User: The target is an ArnR1-like winged helix-turn-helix domain-containing protein from Archaea, and the binder is a 63-residue minibinder.
Target sequence: MPYKNNPLSRRGSIMPKIDEILMLLKNNKWHDLKEITEKVEVSIDKLEHILSFLSEYDFIQLGLNQKKVKLKPHLFKFLTEIQQLEKVTSING
Starting binder: MNKKEIKKAKKLLKKAYEILKRFEKMIEKQGGDLDEFVQQLRSFLESLIERVEKIIKKLKKKQ

Structure prediction before any mutation:
């Protein structure tokens, strides 16, 4: 496996930044932008651009003078319902 | 019992396609300057559709 994108950056997966951000937000909690920049390895300027994009498409909500972010309730509910049905259908088993 | 879960899954699939449709309309309005993020978000939405389709297939097998 080449070392271009992987061994020094192993945090469990190689994912697009948007996917990493959305996965972090799935717990339905407010997250500081600083926390996200540290966990996703993205500059604050790029993160603000991504969050502005996600907010425009109604996926997230921004709070506390745009320093905190959380999934929109409709998206959280949607993702939770998928996960619950996956459990009932034993997709991971 | 599976009839209720299949009904829920079909509603979720409809919601996923509605979200994707709204997303595509917003992309047309913006002119495509966010190609990197557009591709990432489209892939995420497509993965949600695939997850719901898998749920439906599994539920129909148990029926």
Every structure and every effect discussed here is computed; no experiment has checked any of them. The first step is p.Phe37Ile. The binder's Phe37, in helix 2, lies against the target's Ile18, Lys46, His49, Ile50 and Phe53. Does this mutation reduce the binder's affinity for the target?

Advisor: No, predicted affinity seems steady, so the starting design remains the incumbent. Ile37 still reaches His49, Ile50 and Phe53 but leaves Ile18 and Lys46. Probably one greasy side chain stands in adequately for another, even without the aromatic ring.

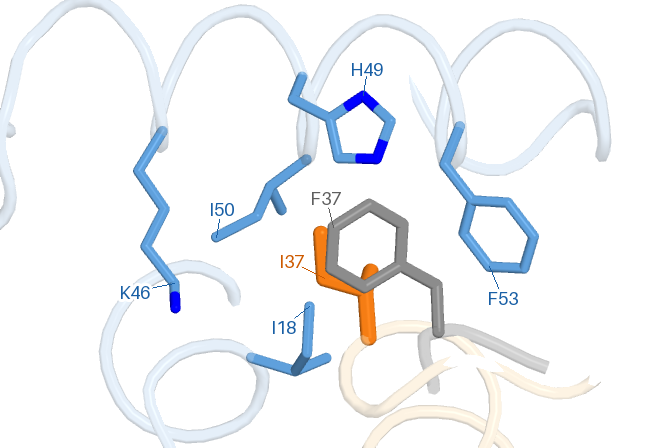
Close-up of p.Phe37Ile, with the old side chain in gray, the new one in orange and the target's Ile18, Lys46, His49, Ile50 and Phe53 in blue. The close-ups each come from a single predicted structure, whose polar contacts are dashed; the text counts only contacts that most of the models share.

User: Next is p.Met26Leu/Arg51His. Met26, in helix 1, rests on the target's Tyr57. Arg51, in helix 2, forms a salt bridge with Glu86 and lies along Ile82, though it is also near the like-charged Lys26 of the target. What's the likely effect?

Advisor: Likely a loss in binding, by prediction, and the incumbent stays. Leu26 keeps Tyr57. His51 hydrogen-bonds to Glu86 but no longer touches Ile82. Histidine is shorter than arginine and often uncharged, which may weaken the pairing with an acid, but the two changes were not separated.

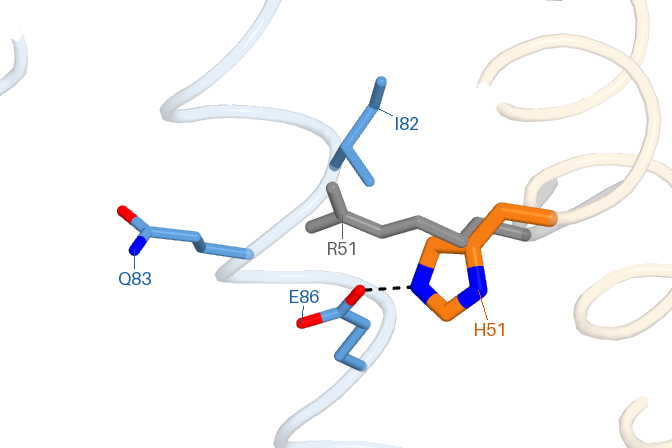
Close-up of p.Arg51His beside the target's Ile82, Gln83 and Glu86.

User: Back to position 37 with p.Phe37Asn, replacing the same Phe37 that sits among Ile18, Lys46, His49, Ile50 and Phe53. I only have budget for variants that improve binding. Does it qualify?

Advisor: It qualifies; predicted binding goes up, and this design becomes the incumbent. Asn37 touches only Ile18 and Phe53, so the contact list does not explain the gain. Since isoleucine was neutral here, polarity may matter more than smaller size, perhaps because Lys46 and His49 make the surroundings partly polar.

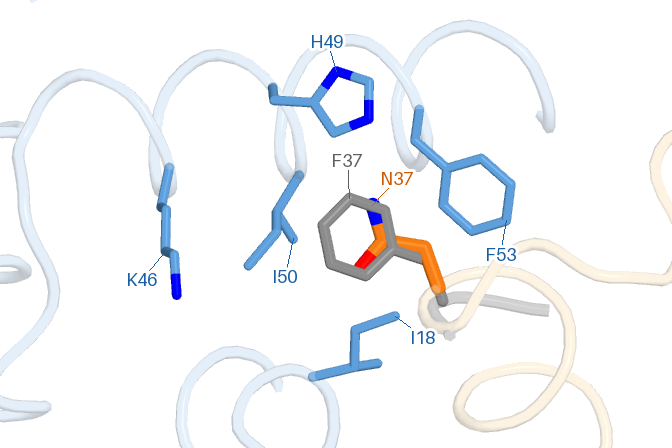
Close-up of p.Phe37Asn with the target's Ile18, Lys46, His49, Ile50 and Phe53.

User: On top of Asn37, take p.Ala16Gly/Gly32Arg. Ala16, in helix 1, sits against the target's Phe78. Gly32, in the loop between the helices, has no steady contact with the target. Is binding diminished in this variant?

Advisor: No; it is enhanced, according to the model, and both mutations carry forward in the new incumbent. Arg32 forms a salt bridge with Glu56, hydrogen-bonds to Tyr57 and lies on Phe53, while Gly16 only grazes Phe78. The new charge pairing is a plausible reason, though the pair was never split.

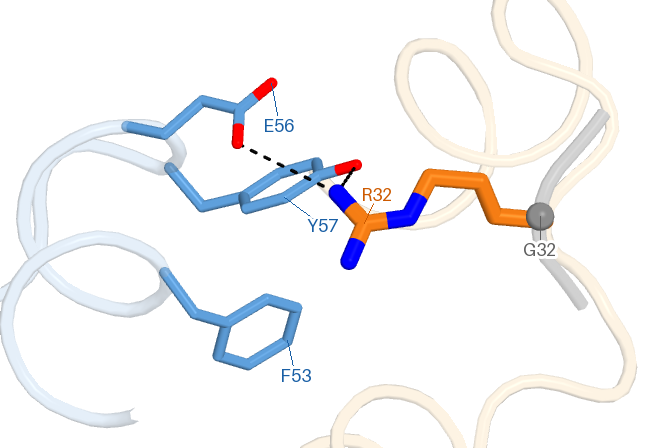
Close-up of p.Gly32Arg near the target's Phe53, Glu56 and Tyr57, with the old binder laid onto the new pose.

User: Now p.Leu12Ile/Lys62Glu. Leu12, in helix 1, touches the target's Phe78, Glu81 and Ile82. Lys62, near the end of helix 2, hydrogen-bonds to the backbone of Thr89. Classify the effect on interface affinity: enhancing, neutral, or detrimental?

Advisor: Neutral, as predicted, and the incumbent holds. Ile12 keeps Phe78 and Glu81 and exchanges Ile82 for Leu85. Glu62 has no steady contact. Isoleucine is about as large and greasy as leucine, so a small shift there may cost little, and the lost hydrogen bond seems not to matter much.

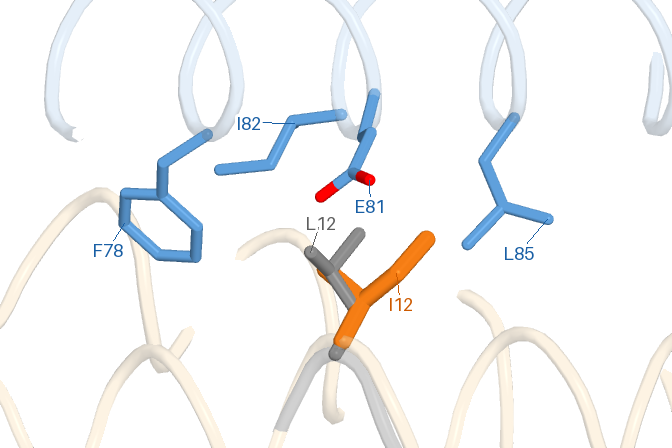
Close-up of p.Leu12Ile with the target's Phe78, Glu81, Ile82 and Leu85.

User: Then p.Ile19Met. Ile19, in the middle of helix 1, lies against two aromatic residues of the target, Phe59 and Phe78. Is the variant a stronger binder?

Advisor: No, it is expected to bind about as well, so the incumbent is unchanged. Met19 meets the same two phenylalanines. Both side chains are nonpolar, which probably explains the similar result. Elsewhere, the binder's Lys15 loses its salt bridge with Glu81, with no visible penalty.

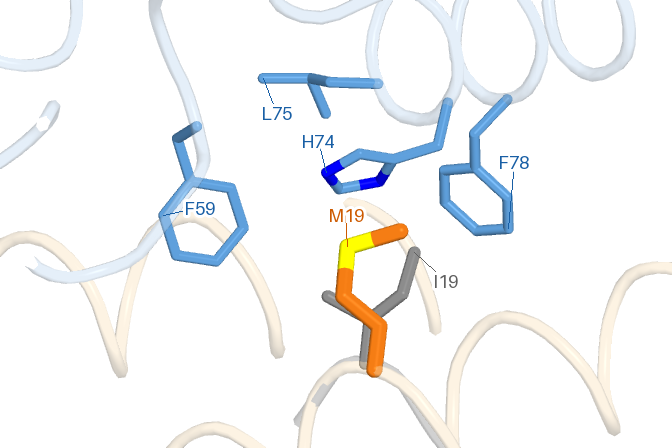
Close-up of p.Ile19Met near the target's Phe59, His74, Leu75 and Phe78.

User: The next step is p.Arg22Lys/Gln30Lys, both in helix 1. Arg22 forms a salt bridge with the target's Asp58, and Gln30 hydrogen-bonds to Glu56 and Tyr57. Does this pair reduce the binder's affinity?

Advisor: No, modelled affinity seems steady, and the incumbent stays. Lys22 keeps the salt bridge with Asp58. Lys30 gains one with Glu56 and rests on Tyr57, but the hydrogen bonds of Gln30 are gone, as is the one from Arg32 to Tyr57. Gains and losses may roughly cancel.

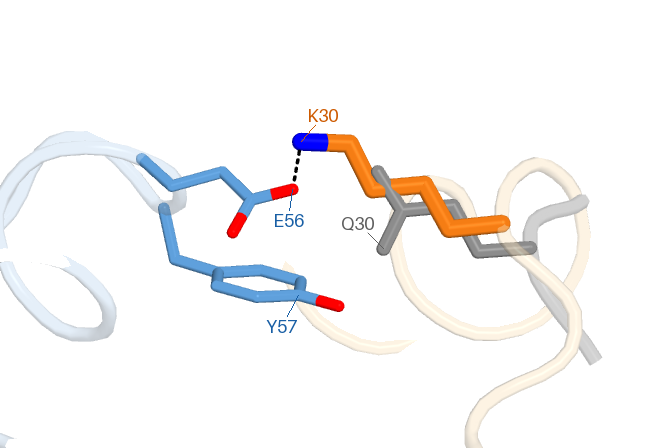
Close-up of p.Gln30Lys with the target's Glu56 and Tyr57.

User: In helix 2, consider p.Ser43Ala/Leu48Arg. Ser43 has no steady contact with the target, whereas Leu48 sits against Phe78, Leu79 and Ile82. What's the likely effect?

Advisor: Likely no real change in predicted binding; the incumbent remains. Ala43 is still without contact, and Arg48 touches the same three target residues as Leu48 did. The long carbon chain of arginine can probably cover a greasy surface much as leucine does.

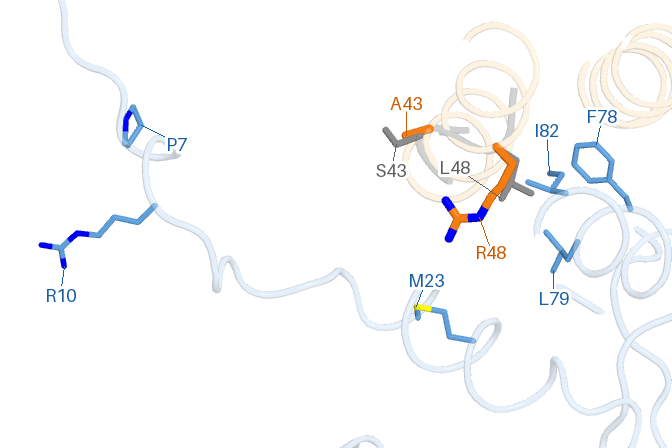
Close-up of p.Ser43Ala/Leu48Arg, showing the target's Pro7, Arg10, Met23, Phe78, Leu79 and Ile82.

User: Now p.Leu12Pro/Glu36Asp. Leu12 touches Phe78, Glu81 and Ile82 of the target. Glu36, at the start of helix 2, has no steady contact in the incumbent. Does this one qualify for a budget limited to improvements?

Advisor: It doesn't; binding is predicted to be flat, and the incumbent is kept. Pro12 touches only Leu85, and Asp36 makes no steady contact. Proline usually disturbs a helix, so the contacts do not explain why the result holds up. Other residues may share the load around Leu12.

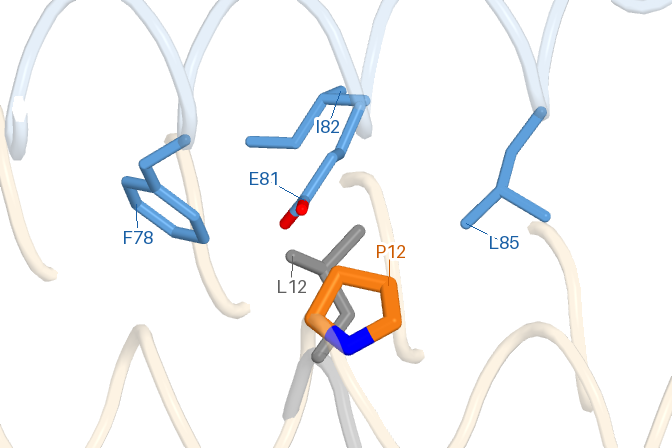
Close-up of p.Leu12Pro with the target's Phe78, Glu81, Ile82 and Leu85.

User: Two helix 2 positions change in p.Asn37Asp/Gln40Phe. Asn37 sits against the target's Ile18 and Phe53, and Gln40 against Pro16 and Ile18. Is binding diminished in this variant?

Advisor: Yes, diminished, in the model's ranking, so the incumbent stands. Asp37 keeps only Phe53. Phe40 moves off Pro16 and onto Met15 and Asp19, while still touching Ile18. A bulky ring may fit poorly where glutamine sat, but the new negative charge at 37 could equally be responsible.

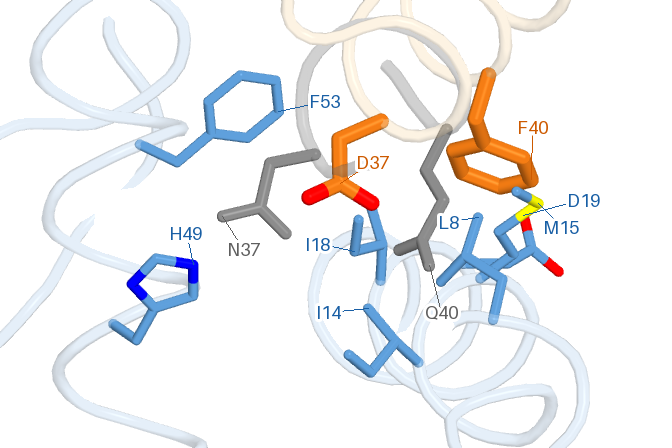
Close-up of p.Asn37Asp/Gln40Phe, with the target's Leu8, Ile14, Met15, Ile18, Asp19, His49 and Phe53.

User: Position 40 returns in p.Gln40Tyr/Ser43Asn. Gln40 lies on Pro16 and Ile18 of the target, and Ser43 has no steady contact. Classify the effect: enhancing, neutral, or detrimental?

Advisor: Detrimental, by prediction, and the incumbent is unchanged. Tyr40 hydrogen-bonds to Asp19 and touches Met15 and Ile18, but Pro16 is lost; Asn43 makes no steady contact. Size is a plausible problem at position 40, since even a polar ring does not help, although Asn43 cannot be fully excluded.

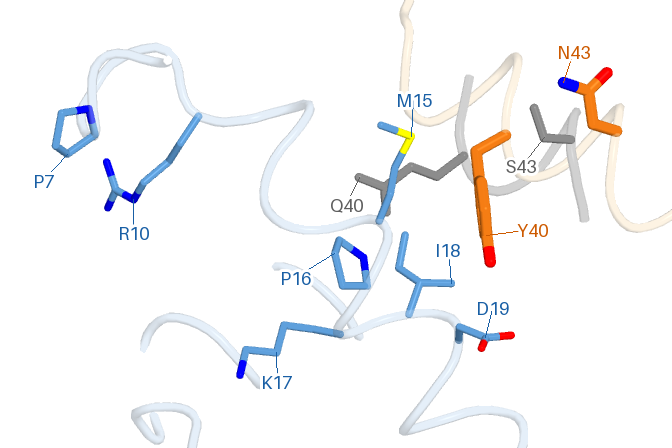
Close-up of p.Gln40Tyr/Ser43Asn, with the target's Pro7, Arg10, Met15, Pro16, Lys17, Ile18 and Asp19.

User: Near the start of helix 1 comes p.Glu5His. Glu5 touches the target's Val88. Is the variant a stronger binder?

Advisor: No, it is predicted to bind about as well, and the incumbent continues. His5 also touches Val88. With that single nonpolar neighbor retained, the change of charge appears to matter little.

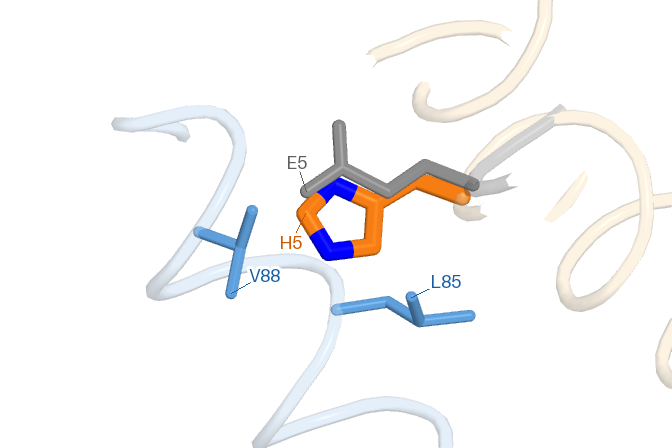
Close-up of p.Glu5His beside the target's Leu85 and Val88.

User: Next, p.Lys8Arg/Gln40Met. Lys8, in helix 1, just brushes the target's Leu85, and Gln40 rests on Pro16 and Ile18. Does this pair reduce the binder's affinity?

Advisor: Yes, affinity seems to decrease in the prediction, so the incumbent is retained. Arg8 gains a salt bridge with Glu81, a hydrogen bond to Gln84 and firmer contact with Leu85. Met40 swaps Pro16 for Met15. Losing the polar group of Gln40 may outweigh the gains at position 8, but the two were not tested apart.

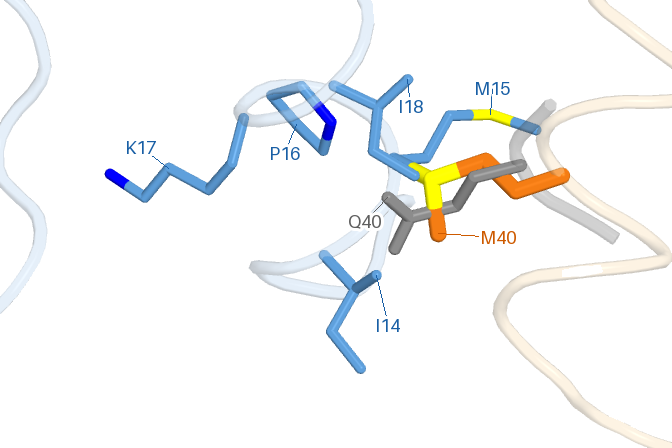
Close-up of p.Gln40Met with the target's Ile14, Met15, Pro16, Lys17 and Ile18.

User: Position 5 again, with p.Glu5Val. The glutamate touches Val88 of the target. What's the likely effect?

Advisor: Likely no real change in modelled binding; the incumbent stays. Val5 leaves Val88 and makes only marginal contact with Leu85. As with histidine, the result suggests that this position contributes little, whether it is charged or greasy.

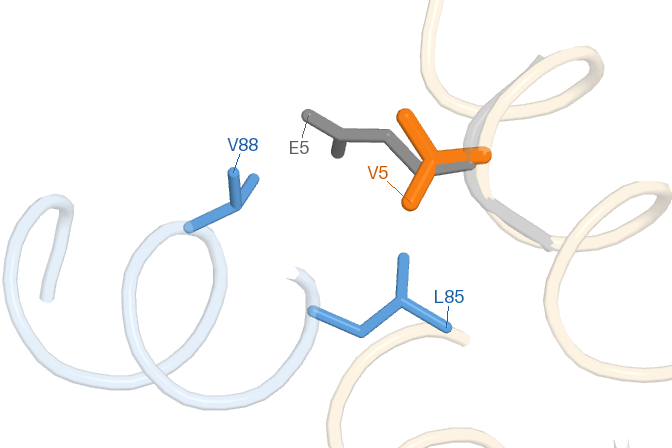
Close-up of p.Glu5Val beside the target's Leu85 and Val88.

User: Now p.Met26Lys/Lys62Met. Met26, in helix 1, lies on the target's Tyr57, and Lys62, late in helix 2, hydrogen-bonds to the backbone of Thr89. Does it qualify as an improvement?

Advisor: It qualifies; binding is predicted to go up, and both mutations enter the new incumbent. Lys26 still lies on Tyr57 and adds a hydrogen bond to the backbone of Glu56. Met62 scarcely meets Thr89. The added polar contact is a likely contributor, but the pair was not separated.

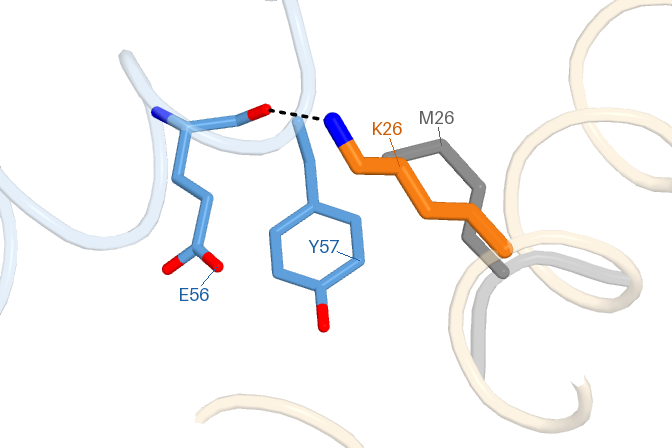
Close-up of p.Met26Lys with the target's Glu56 and Tyr57.

User: From that design, take p.Leu41Ala/Leu48Ala, both in helix 2. Leu41 touches the target's Ile18, Phe53, Leu54 and Phe59; Leu48 touches Phe78, Leu79 and Ile82. Is binding diminished?

Advisor: No, it is undiminished in the prediction, but not improved, so the incumbent stays. Ala41 keeps Phe53 and Phe59, and Ala48 keeps Phe78. The smaller side chains lose several contacts, and the contact list does not show what compensates.

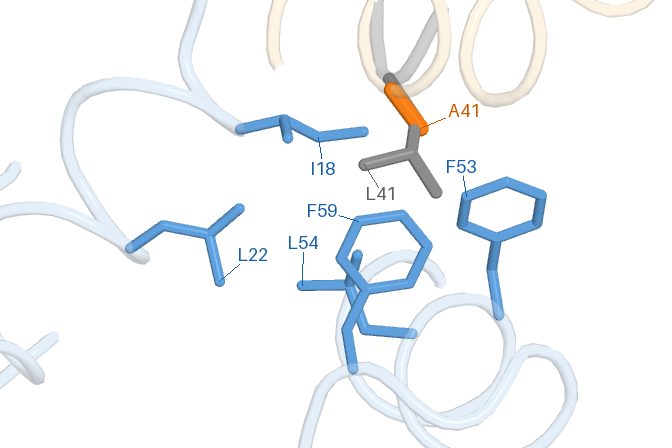
Close-up of p.Leu41Ala with the target's Ile18, Leu22, Phe53, Leu54 and Phe59.

User: Which design is the overall best, and how does it compare with the start?

Advisor: It is the incumbent carrying p.Ala16Gly/Met26Lys/Gly32Arg/Phe37Asn/Lys62Met, predicted to be a far better binder than the starting design, with a confidently modelled interface.
Final binder: MNKKEIKKAKKLLKKGYEILKRFEKKIEKQGRDLDENVQQLRSFLESLIERVEKIIKKLKKMQ

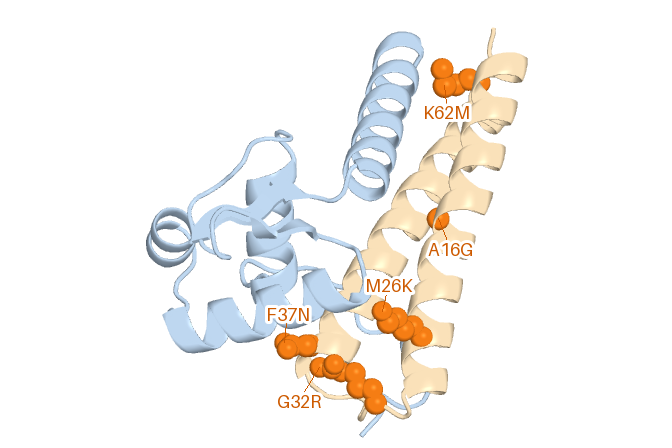
The whole final complex, with the target in pale blue, the binder in pale orange and the side chains that differ from the start as orange spheres.

User: What does this target want from a binder?

Advisor: The predictions favor two helices with a greasy face and polar or charged groups around it. In helix 1, Leu12 and Ile19 meet the target's Phe78, and Ile19 also meets Phe59. In helix 2, Leu41 and Leu45 cover Phe59, while Leu48, Val52 and Ile55 cover the stretch around Ile82 and Leu85. No single contact of this kind looks indispensable: substitutions at 12, 19, 41 and 48 were neutral, some of them in pairs.

Near the target's acidic Glu56 and Asp58, positive side chains look favorable. Arg32 and Lys26 each arrived in an improved design, though with a companion mutation, and position 22 accepts arginine or lysine. Keeping Arg51 opposite Glu86 is sensible, since the histidine variant was worse, again with a companion.

At position 37, asparagine is favored over phenylalanine, while isoleucine merely matched phenylalanine. Aspartate is doubtful, as it was tried only alongside Phe40. At position 40, keep glutamine: phenylalanine, tyrosine and methionine all came with predicted losses, each paired with another change. Position 5 is a poor place to seek gains, as both substitutions there were neutral. Finally, adding contacts is no guarantee: Asn37 improved the prediction with fewer, and the Arg8 variant declined despite gaining several.